The target is a TfoX/Sxy family protein from a Candidatus Dojkabacteria bacterium.

Target sequence: MAYNEDLVGRIRSVLSSRSGVEEKNLFGGLTFAINGNMCCSISDKTGLILRVGTEKYEEALAMPNMQPRMLGEKKMNGMVVAEPAAYASDEDLAKIVNMAADVAAALPPKEKK

Starting antibody Fv, numbered sequentially along each chain: VH: QVQLQESGPGLVAPSQSLSITCTVSGFSLTSSILNWVRQPPGKGLEWLGMILPSGIASYNSALKSRLSISKDNSKSQVFLKMNSLHTDDTARYYCARRRDLSLDYWGQGTTLTVSS VL: DIVLTQSPASLSASVGETVTITCRASGNASLRLAWYQQKQGKSPQLLVYYITALADGVPSRFSGSGSGTQYSLKINSLQPDDFGSYYCQHSYGMTLTFGGGTKLEIK

This is the structural model for those sequences.
């Protein structure tokens, strides 16, 4: 049980200029959040999960190397999984991570309990 | 209610051009992918192309030199143009919305006959 | 582009029977496989997407399955309204492809 630490470092670099970024270890993976709203997650099981939101979802699925995020047979609305080829370059990773970060940053902040 | 409706000329002579309009309601073209599909009489379904929310279009590689897809978001309309028509282009032409990598809503289709 | 080959091209069956239609992909279709029903004189209608997910309003006697290059649509306990043509479909990025179709006729 591990996630790609090189990918983690690359995502941190993409998000380094943003405020409100938090990281949470969820069992088996790492989640990046902005103001308490999930932005993206990685794990060896699921790869790179991105919150693209409902408005951009269909266009995100039209990008090469994108798949729907499934939990069992149920799709997770507004979420996609990027295959490794989708983020082979730093430019490609920055594009998809910033797309998700823009969505998360636009949501109302989530306050802690 | 999601609805799609095709309208076109019905009968066209060979070598002429086709223009078919798909009018949609119940959803926005700014967040939806629209597809054109045709079906010759007694034959299977043939994908022609799609247009993204951004306006970028993609086409069936075998036909792309003759096809053009565009849209007008404010009129909720998608347009299919096909040049240099042949009698083999006789078919029923459908527009359909792609969601979750599948075509979840279809119009009733409009028949094009290419005949001299 | 992925090529989809359906089999059989046609079959006859009786009400109450169970049938299976297959779709072979020229490469790994992954989750990107859907099935449609087209009744005579009507537009196609989505039955199954993401291999196994039933579209809204589709009865549970329809089921999709498969992985890699081999996919199937199973119709349990055929009803009179099930006769017509069936198509598999693959879509990736900005492309979309149909199988050649399977005609299901009443015996």
């Amino acid at each position: 049980m591990a996630y790609n630490e090189d990918l983690v470092g690359r995502i941190r670099s993409v998000l380094s200029s943003r405020s409100g970024v938090e990281e949470k270890n969820l069992f088996g993976g790492l989640t990046f959040a902005i103001n308490g709203n999930m932005c993206c997650s990685i794990s060896d099981k699921t790869g790179l999960i991105l919150r693209v939101g409902t408005e951009k979802y269909e266009e995100a699925l039209a990008m090469p190397n994108m798949q729907p995020r499934m939990l069992g047979e149920k799709k997770m609305n507004g979420m996609v999984v990027a295959e490794p080829a989708a983020y082979a370059s730093d430019e490609d990773l920055a594009k998809i991570v910033n797309m998700a970060a823009d969505v998360a940053a636009a949501l109302p902040p989530k306050e802690k309990k | 209610q999601v609805q799609l409706q095709e309208s076109g000329p019905g009968l066209v002579a060979p070598s002429q051009s086709l223009s078919i309009t798909c009018t949609v309601s119940g959803f926005s073209l700014t967040s939806s992918i629209l597809n054109w599909v045709r079906q010759p009489p007694g034959k299977g379904l043939e994908w022609l192309g799609m247009i993204l929310p951004s306006g970028i279009a993609s086409y069936n590689s075998a036909l792309k030199s003759r096809l053009s897809i565009s849209k007008d978001n404010s009129k909720s309309q998608v347009f299919l143009k096909m040049n240099s028509l042949h009698t083999d282009d006789t078919a029923r032409y459908y527009c359909a919305r792609r969601r979750d990598l599948s075509l979840d809503y279809w119009g009733q289709g409009t028949t094009l006959t290419v005949s001299s | 582009d992925i090529v989809l080959t359906q089999s059989p091209a046609s079959l006859s069956a009786s009400v109450g029977e169970t049938v299976t239609i297959t779709c072979r992909a020229s490469g790994n279709a992954s989750l990107r496989l859907a099935w449609y029903q087209q009744k005579q004189g009507k537009s196609p209608q989505l039955l199954v997407y993401y291999i196994t997910a039933l579209a809204d309003g589709v009865p549970s006697r329809f089921s999709g399955s498969g992985s890699g290059t081999q996919y199937s649509l199973k119709i349990n306990s055929l009803q009179p309204d099930d006769f017509g043509s069936y198509y598999c479909q693959h879509s990736y990025g900005m492309t979309l492809t149909f199988g050649g179709g399977t005609k299901l006729e009443i015996k």

All structures and binding outcomes here are computed predictions, with no measurement behind them.

Light-chain Y92N, made on the starting design, is predicted to be deleterious. The CDR-L3 tyrosine rests against target P64 and N65 and hydrogen-bonds to the backbone and side chain of N65. Asparagine holds no lasting contact here, and the starting design remains the template, the best design so far.

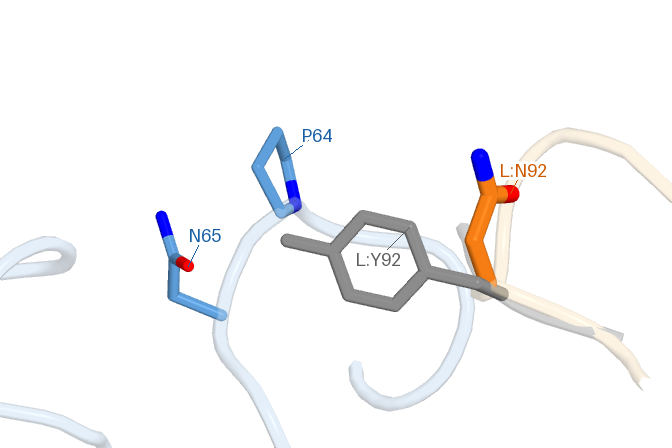
Light-chain Y92N beside target P64 and N65, with the old side chain gray, the new one orange and target residues blue. In every panel, a dashed line is a polar contact in that particular model; a bond that most other predictions lack is treated as absent in the text.

Heavy-chain I33T with light-chain R32P gives a large predicted loss. In the template, the isoleucine lies against target E58, while the arginine bonds to the target M66 backbone and forms a salt bridge with E83. The variant cannot be placed reliably. Proline could supply neither arginine interaction, though either mutation may be responsible.

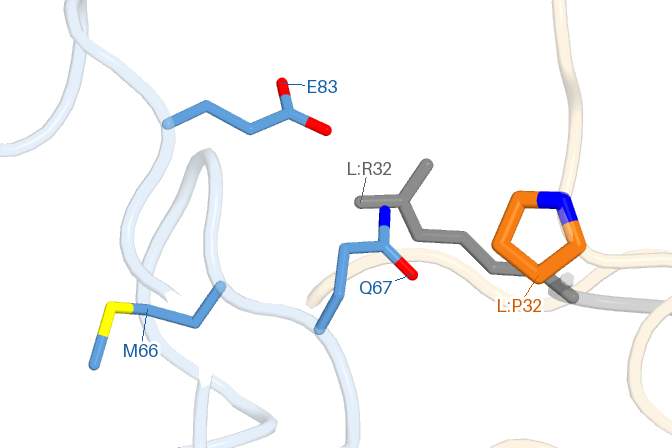
Light-chain R32P with target M66, Q67 and E83.

Combining heavy-chain L52N and R99Y is predicted to be strongly deleterious. The original leucine meets target A62, and the arginine lies along target E58. No dependable complex emerges, so lost hydrophobic contact and lost positive charge are only possible explanations.

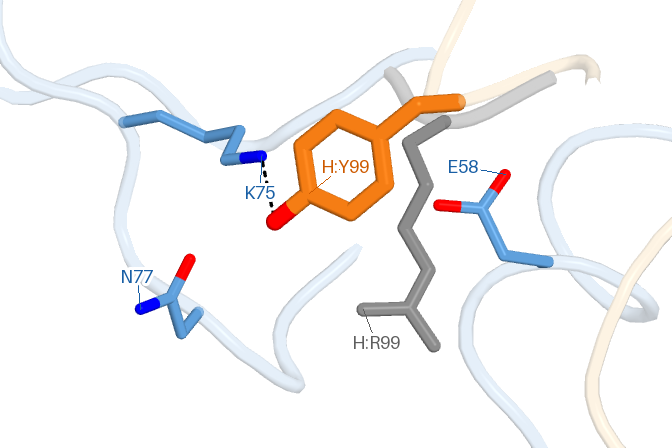
Heavy-chain R99Y with target E58, K75 and N77.

Heavy-chain S31R and D100I together bring a large predicted loss. The serine only grazes the target, but the CDR-H3 aspartate hydrogen-bonds to target Y57 and E58 and pairs with K75. Removing that salt bridge is a plausible cause, although the variant's pose is uncertain and the mutations are not separated.

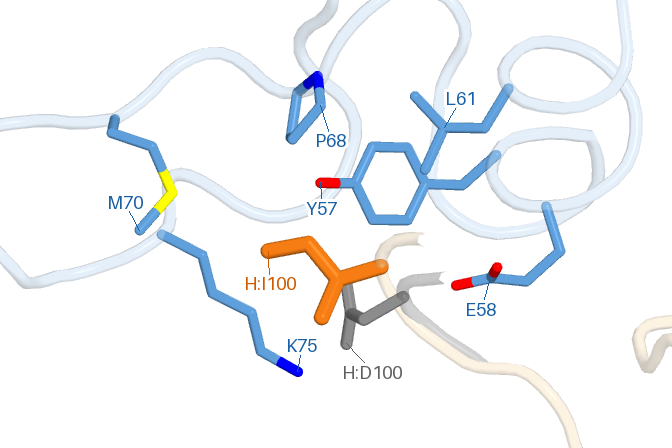
Heavy-chain D100I near target Y57, E58 and K75.

A variant carrying heavy-chain P53F and light-chain S30Y is predicted to be deleterious. Phenylalanine extends the proline's contact from target E59 to E58, and tyrosine settles against target Q67. However, heavy-chain L52 leaves target A62, while heavy-chain S54 and light-chain Y92 lose hydrogen bonding. The rings may gain contact at their neighbors' expense.

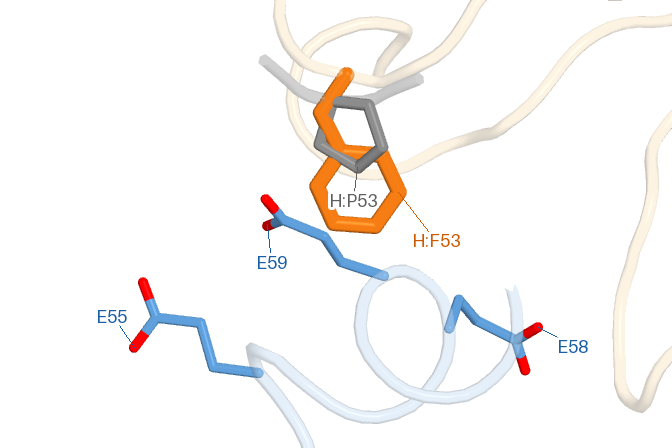
Heavy-chain P53F with target E55, E58 and E59.

For heavy-chain L52G plus S54N, both in CDR-H2, the result is a large predicted loss. Glycine removes the side chain that covers target A62, and asparagine replaces a serine bonded to target E59. The loop may also become more flexible, but there is no trustworthy pose to interpret.

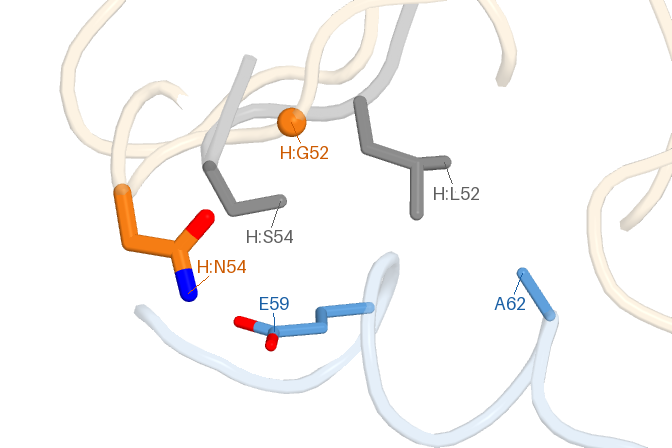
Heavy-chain S54N and L52G beside target E59 and A62.

Light-chain M94L produces a predicted loss. Leucine sits more closely against target A62 than methionine does, but heavy-chain L52 loses that same residue, and heavy-chain S54 and D100 give up hydrogen bonds to target E59 and Y57. The branched side chain may shift the surrounding fit.

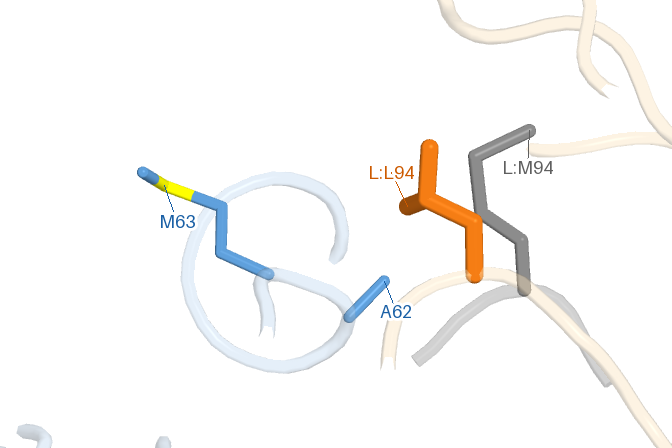
Light-chain M94L beside target A62 and M63.

Light-chain Y92F is predicted to be neutral, and the template stays. Phenylalanine remains against target N65 without the tyrosine's hydrogen bonds. Set beside Y92N, this suggests that keeping contact with N65 matters more on this template than those particular bonds.

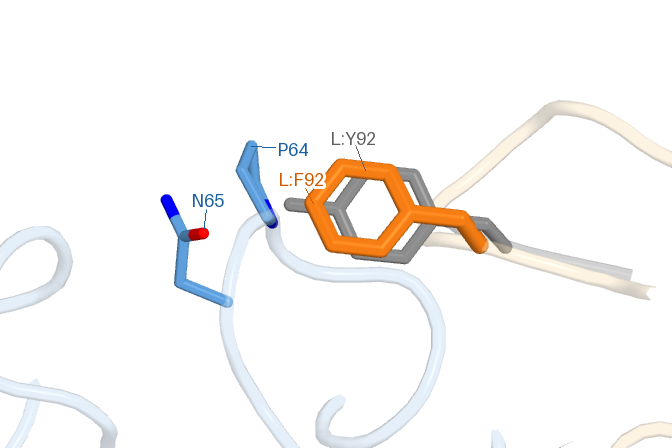
Light-chain Y92F beside target P64 and N65.

Pairing heavy-chain S54G with light-chain Y50R leaves predicted binding about the same, and neither is kept. Glycine gives up the bonds to target E59. Arginine loses the tyrosine's bond to target Y57 but still covers P68, M70 and K75, despite sharing the lysine's charge. Those hydrogen bonds appear dispensable in this combination.

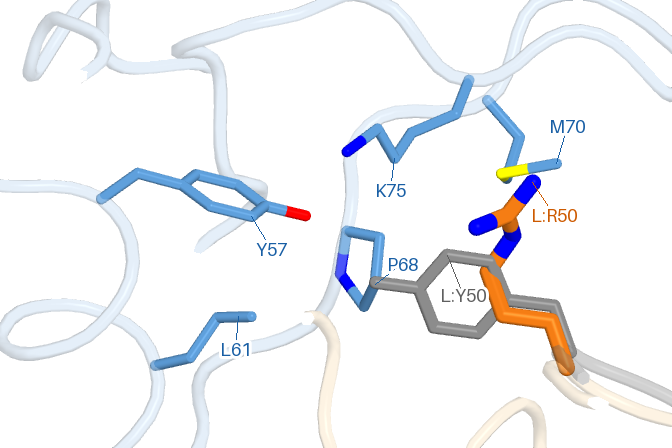
Light-chain Y50R among target Y57, P68, M70 and K75.

Light-chain S30G with A53L yields a predicted gain. Glycine drops a faint contact with target Q67, while the CDR-L2 leucine just reaches target M70, E73 and K75, where alanine has no stable contact. Added hydrophobic surface may help, but such marginal contacts do not fully explain the result. Both mutations enter the template.

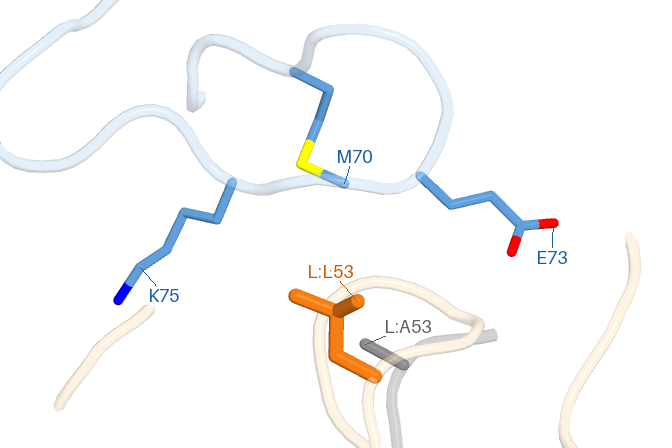
Light-chain A53L near target M70, E73 and K75.

On this template, light-chain Y50R and L53F are predicted to be deleterious. Position 50 moves from target P68 and K75 to M70 and loses its bond to Y57, while phenylalanine meets target E73. Heavy-chain L101 also parts from target L61, and light-chain L31 from P68 and M70, suggesting a wider disturbance.

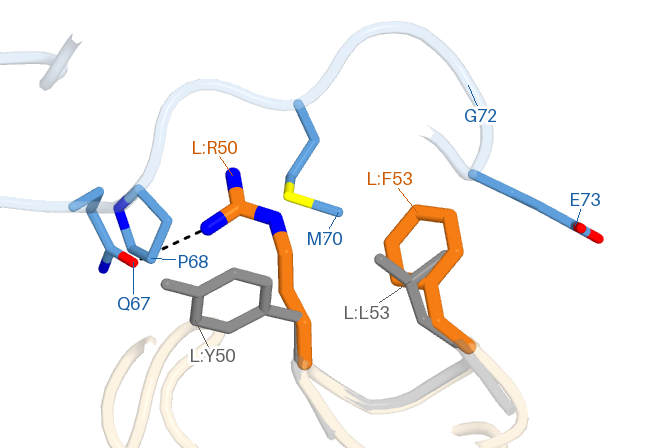
Light-chain Y50R and L53F near target P68, M70 and E73, with the old binder superposed on the new pose.

Heavy-chain R98Y together with light-chain R32T gives a predicted loss. Either residue at position 98 only skims the target. Threonine merely brushes target Q67, forfeiting the arginine's bond to the M66 backbone and its salt bridge with E83. This suggests a need for length and charge at position 32, although the mutation is not isolated.

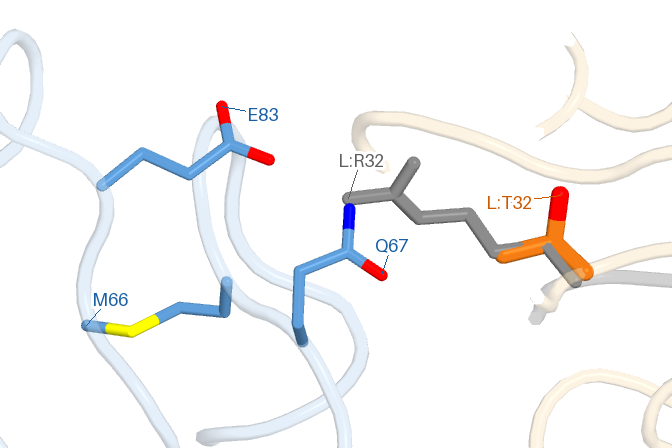
Light-chain R32T with target M66, Q67 and E83.

The light-chain mutation T52K is predicted to be neutral and is not retained. Lysine turns a glancing contact with target E73 into a salt bridge. The cost of desolvating and ordering the charged side chains may cancel their attraction.

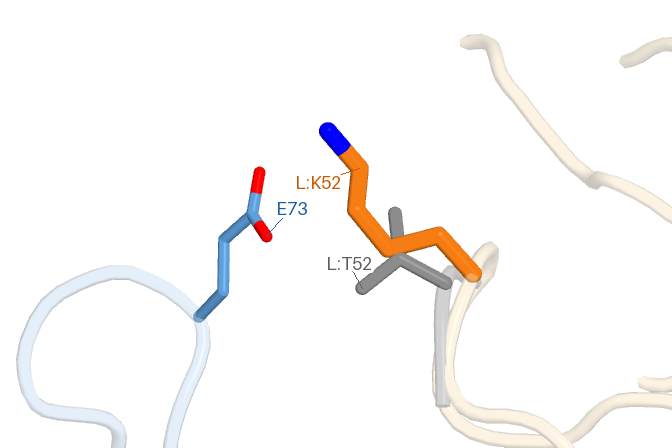
Light-chain T52K beside target E73.

Heavy-chain R99K and L101Q, both in CDR-H3, are predicted to be beneficial. Lysine preserves the contact with target E58. Glutamine stays against target L61 and adds hydrogen bonds to the L61 and M66 backbone, which a leucine side chain cannot make. Heavy-chain R98 also gains a bond to the L61 backbone. This network plausibly explains the result, though lysine may contribute, and both mutations join the template.

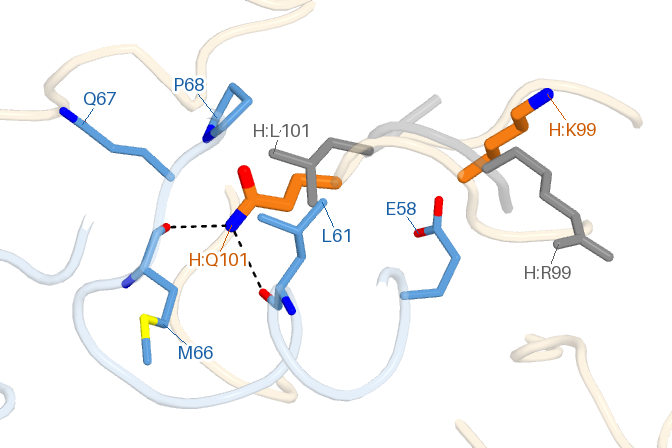
Heavy-chain L101Q and R99K near target E58, L61 and M66.

With light-chain Y50K, there is a large predicted loss. The template's tyrosine spans target P68 and K75, and the variant has no reliable placement. Charge alone is an unlikely cause, since arginine is tolerated in an earlier pairing. Lysine may lack the flat surface that the other two offer.

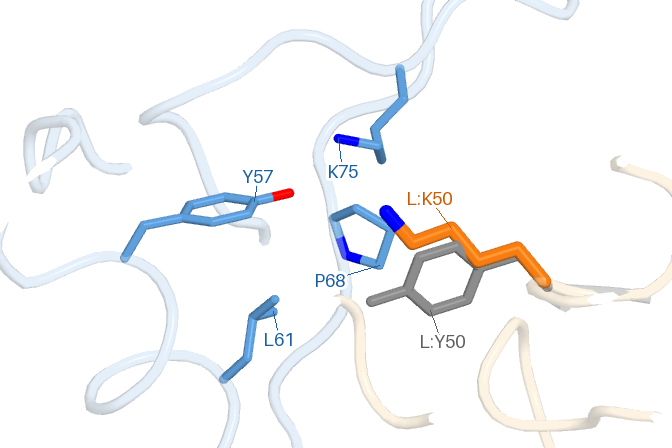
Light-chain Y50K near target Y57, L61, P68 and K75, with the variant superposed on the earlier design's pose.

Heavy-chain R98Q plus light-chain Y50R is predicted to be neutral, leaving the template unchanged. Glutamine relinquishes the bond to target L61 and the contact with A62. Position 50 trades target P68 and K75 for contact with M70 and a hydrogen bond to Q67, so the changes may offset one another.

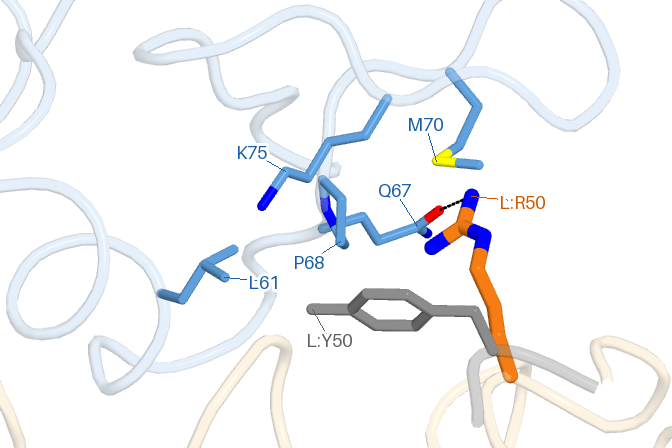
Light-chain Y50R among target Q67, P68, M70 and K75.

Light-chain Y92N, made on the current template, gives a predicted gain and is kept. Asparagine gives up the tyrosine's contact with target P64 but bonds to both the backbone and side chain of N65. Light-chain L31 gains a backbone bond to target Q67, and light-chain L53 settles on target M70. The same mutation is a predicted loss in the starting design, so the intervening mutations probably bring the short amide within reach of N65.

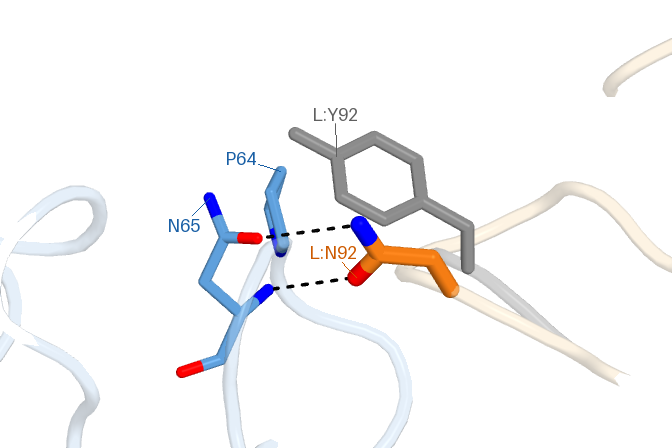
Light-chain Y92N beside target P64 and N65.

The best design carries heavy-chain R99K and L101Q with light-chain S30G, A53L and Y92N. It shows a large predicted gain over the start, and its interface is modelled with confidence.

Final sequence: VH: QVQLQESGPGLVAPSQSLSITCTVSGFSLTSSILNWVRQPPGKGLEWLGMILPSGIASYNSALKSRLSISKDNSKSQVFLKMNSLHTDDTARYYCARRKDQSLDYWGQGTTLTVSS VL: DIVLTQSPASLSASVGETVTITCRASGNAGLRLAWYQQKQGKSPQLLVYYITLLADGVPSRFSGSGSGTQYSLKINSLQPDDFGSYYCQHSNGMTLTFGGGTKLEIK

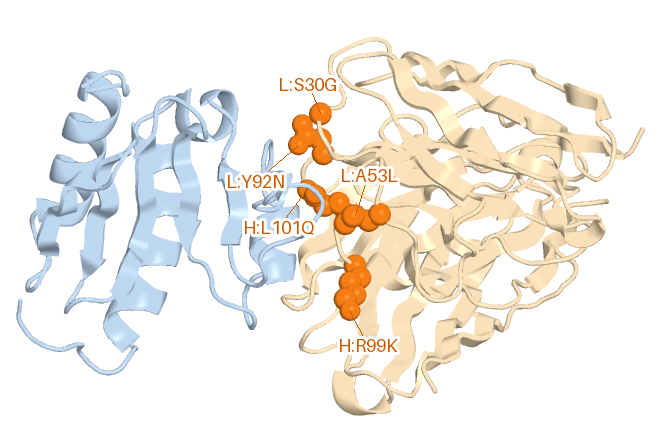
The final complex, with the target pale blue, the binder pale orange and side chains that differ from the start as orange spheres.

The predictions favor a binder that hydrogen-bonds along the target stretch from L61 to Q67, especially to its backbone. Glutamine at heavy-chain 101 suits this role, supported by heavy-chain R98. So does asparagine at light-chain 92 once the other retained mutations are present; without them, an aromatic ring fares better. Complementary charges flank these bonds, with light-chain R32 facing target E83 and heavy-chain D100 facing target K75. Nonpolar contact comes from heavy-chain I33 on target E58, light-chain L31 on P68 and light-chain L53 on M70, while light-chain 50 appears to need a flat side chain such as tyrosine.

The predictions disfavor lysine at light-chain 50 and leucine at light-chain 94. On the evidence of paired mutations, they also argue against replacing light-chain R32, heavy-chain D100 or heavy-chain L52, and against adding bulky rings around the interface. A new contact seems worthwhile only when the neighboring loops can accommodate it.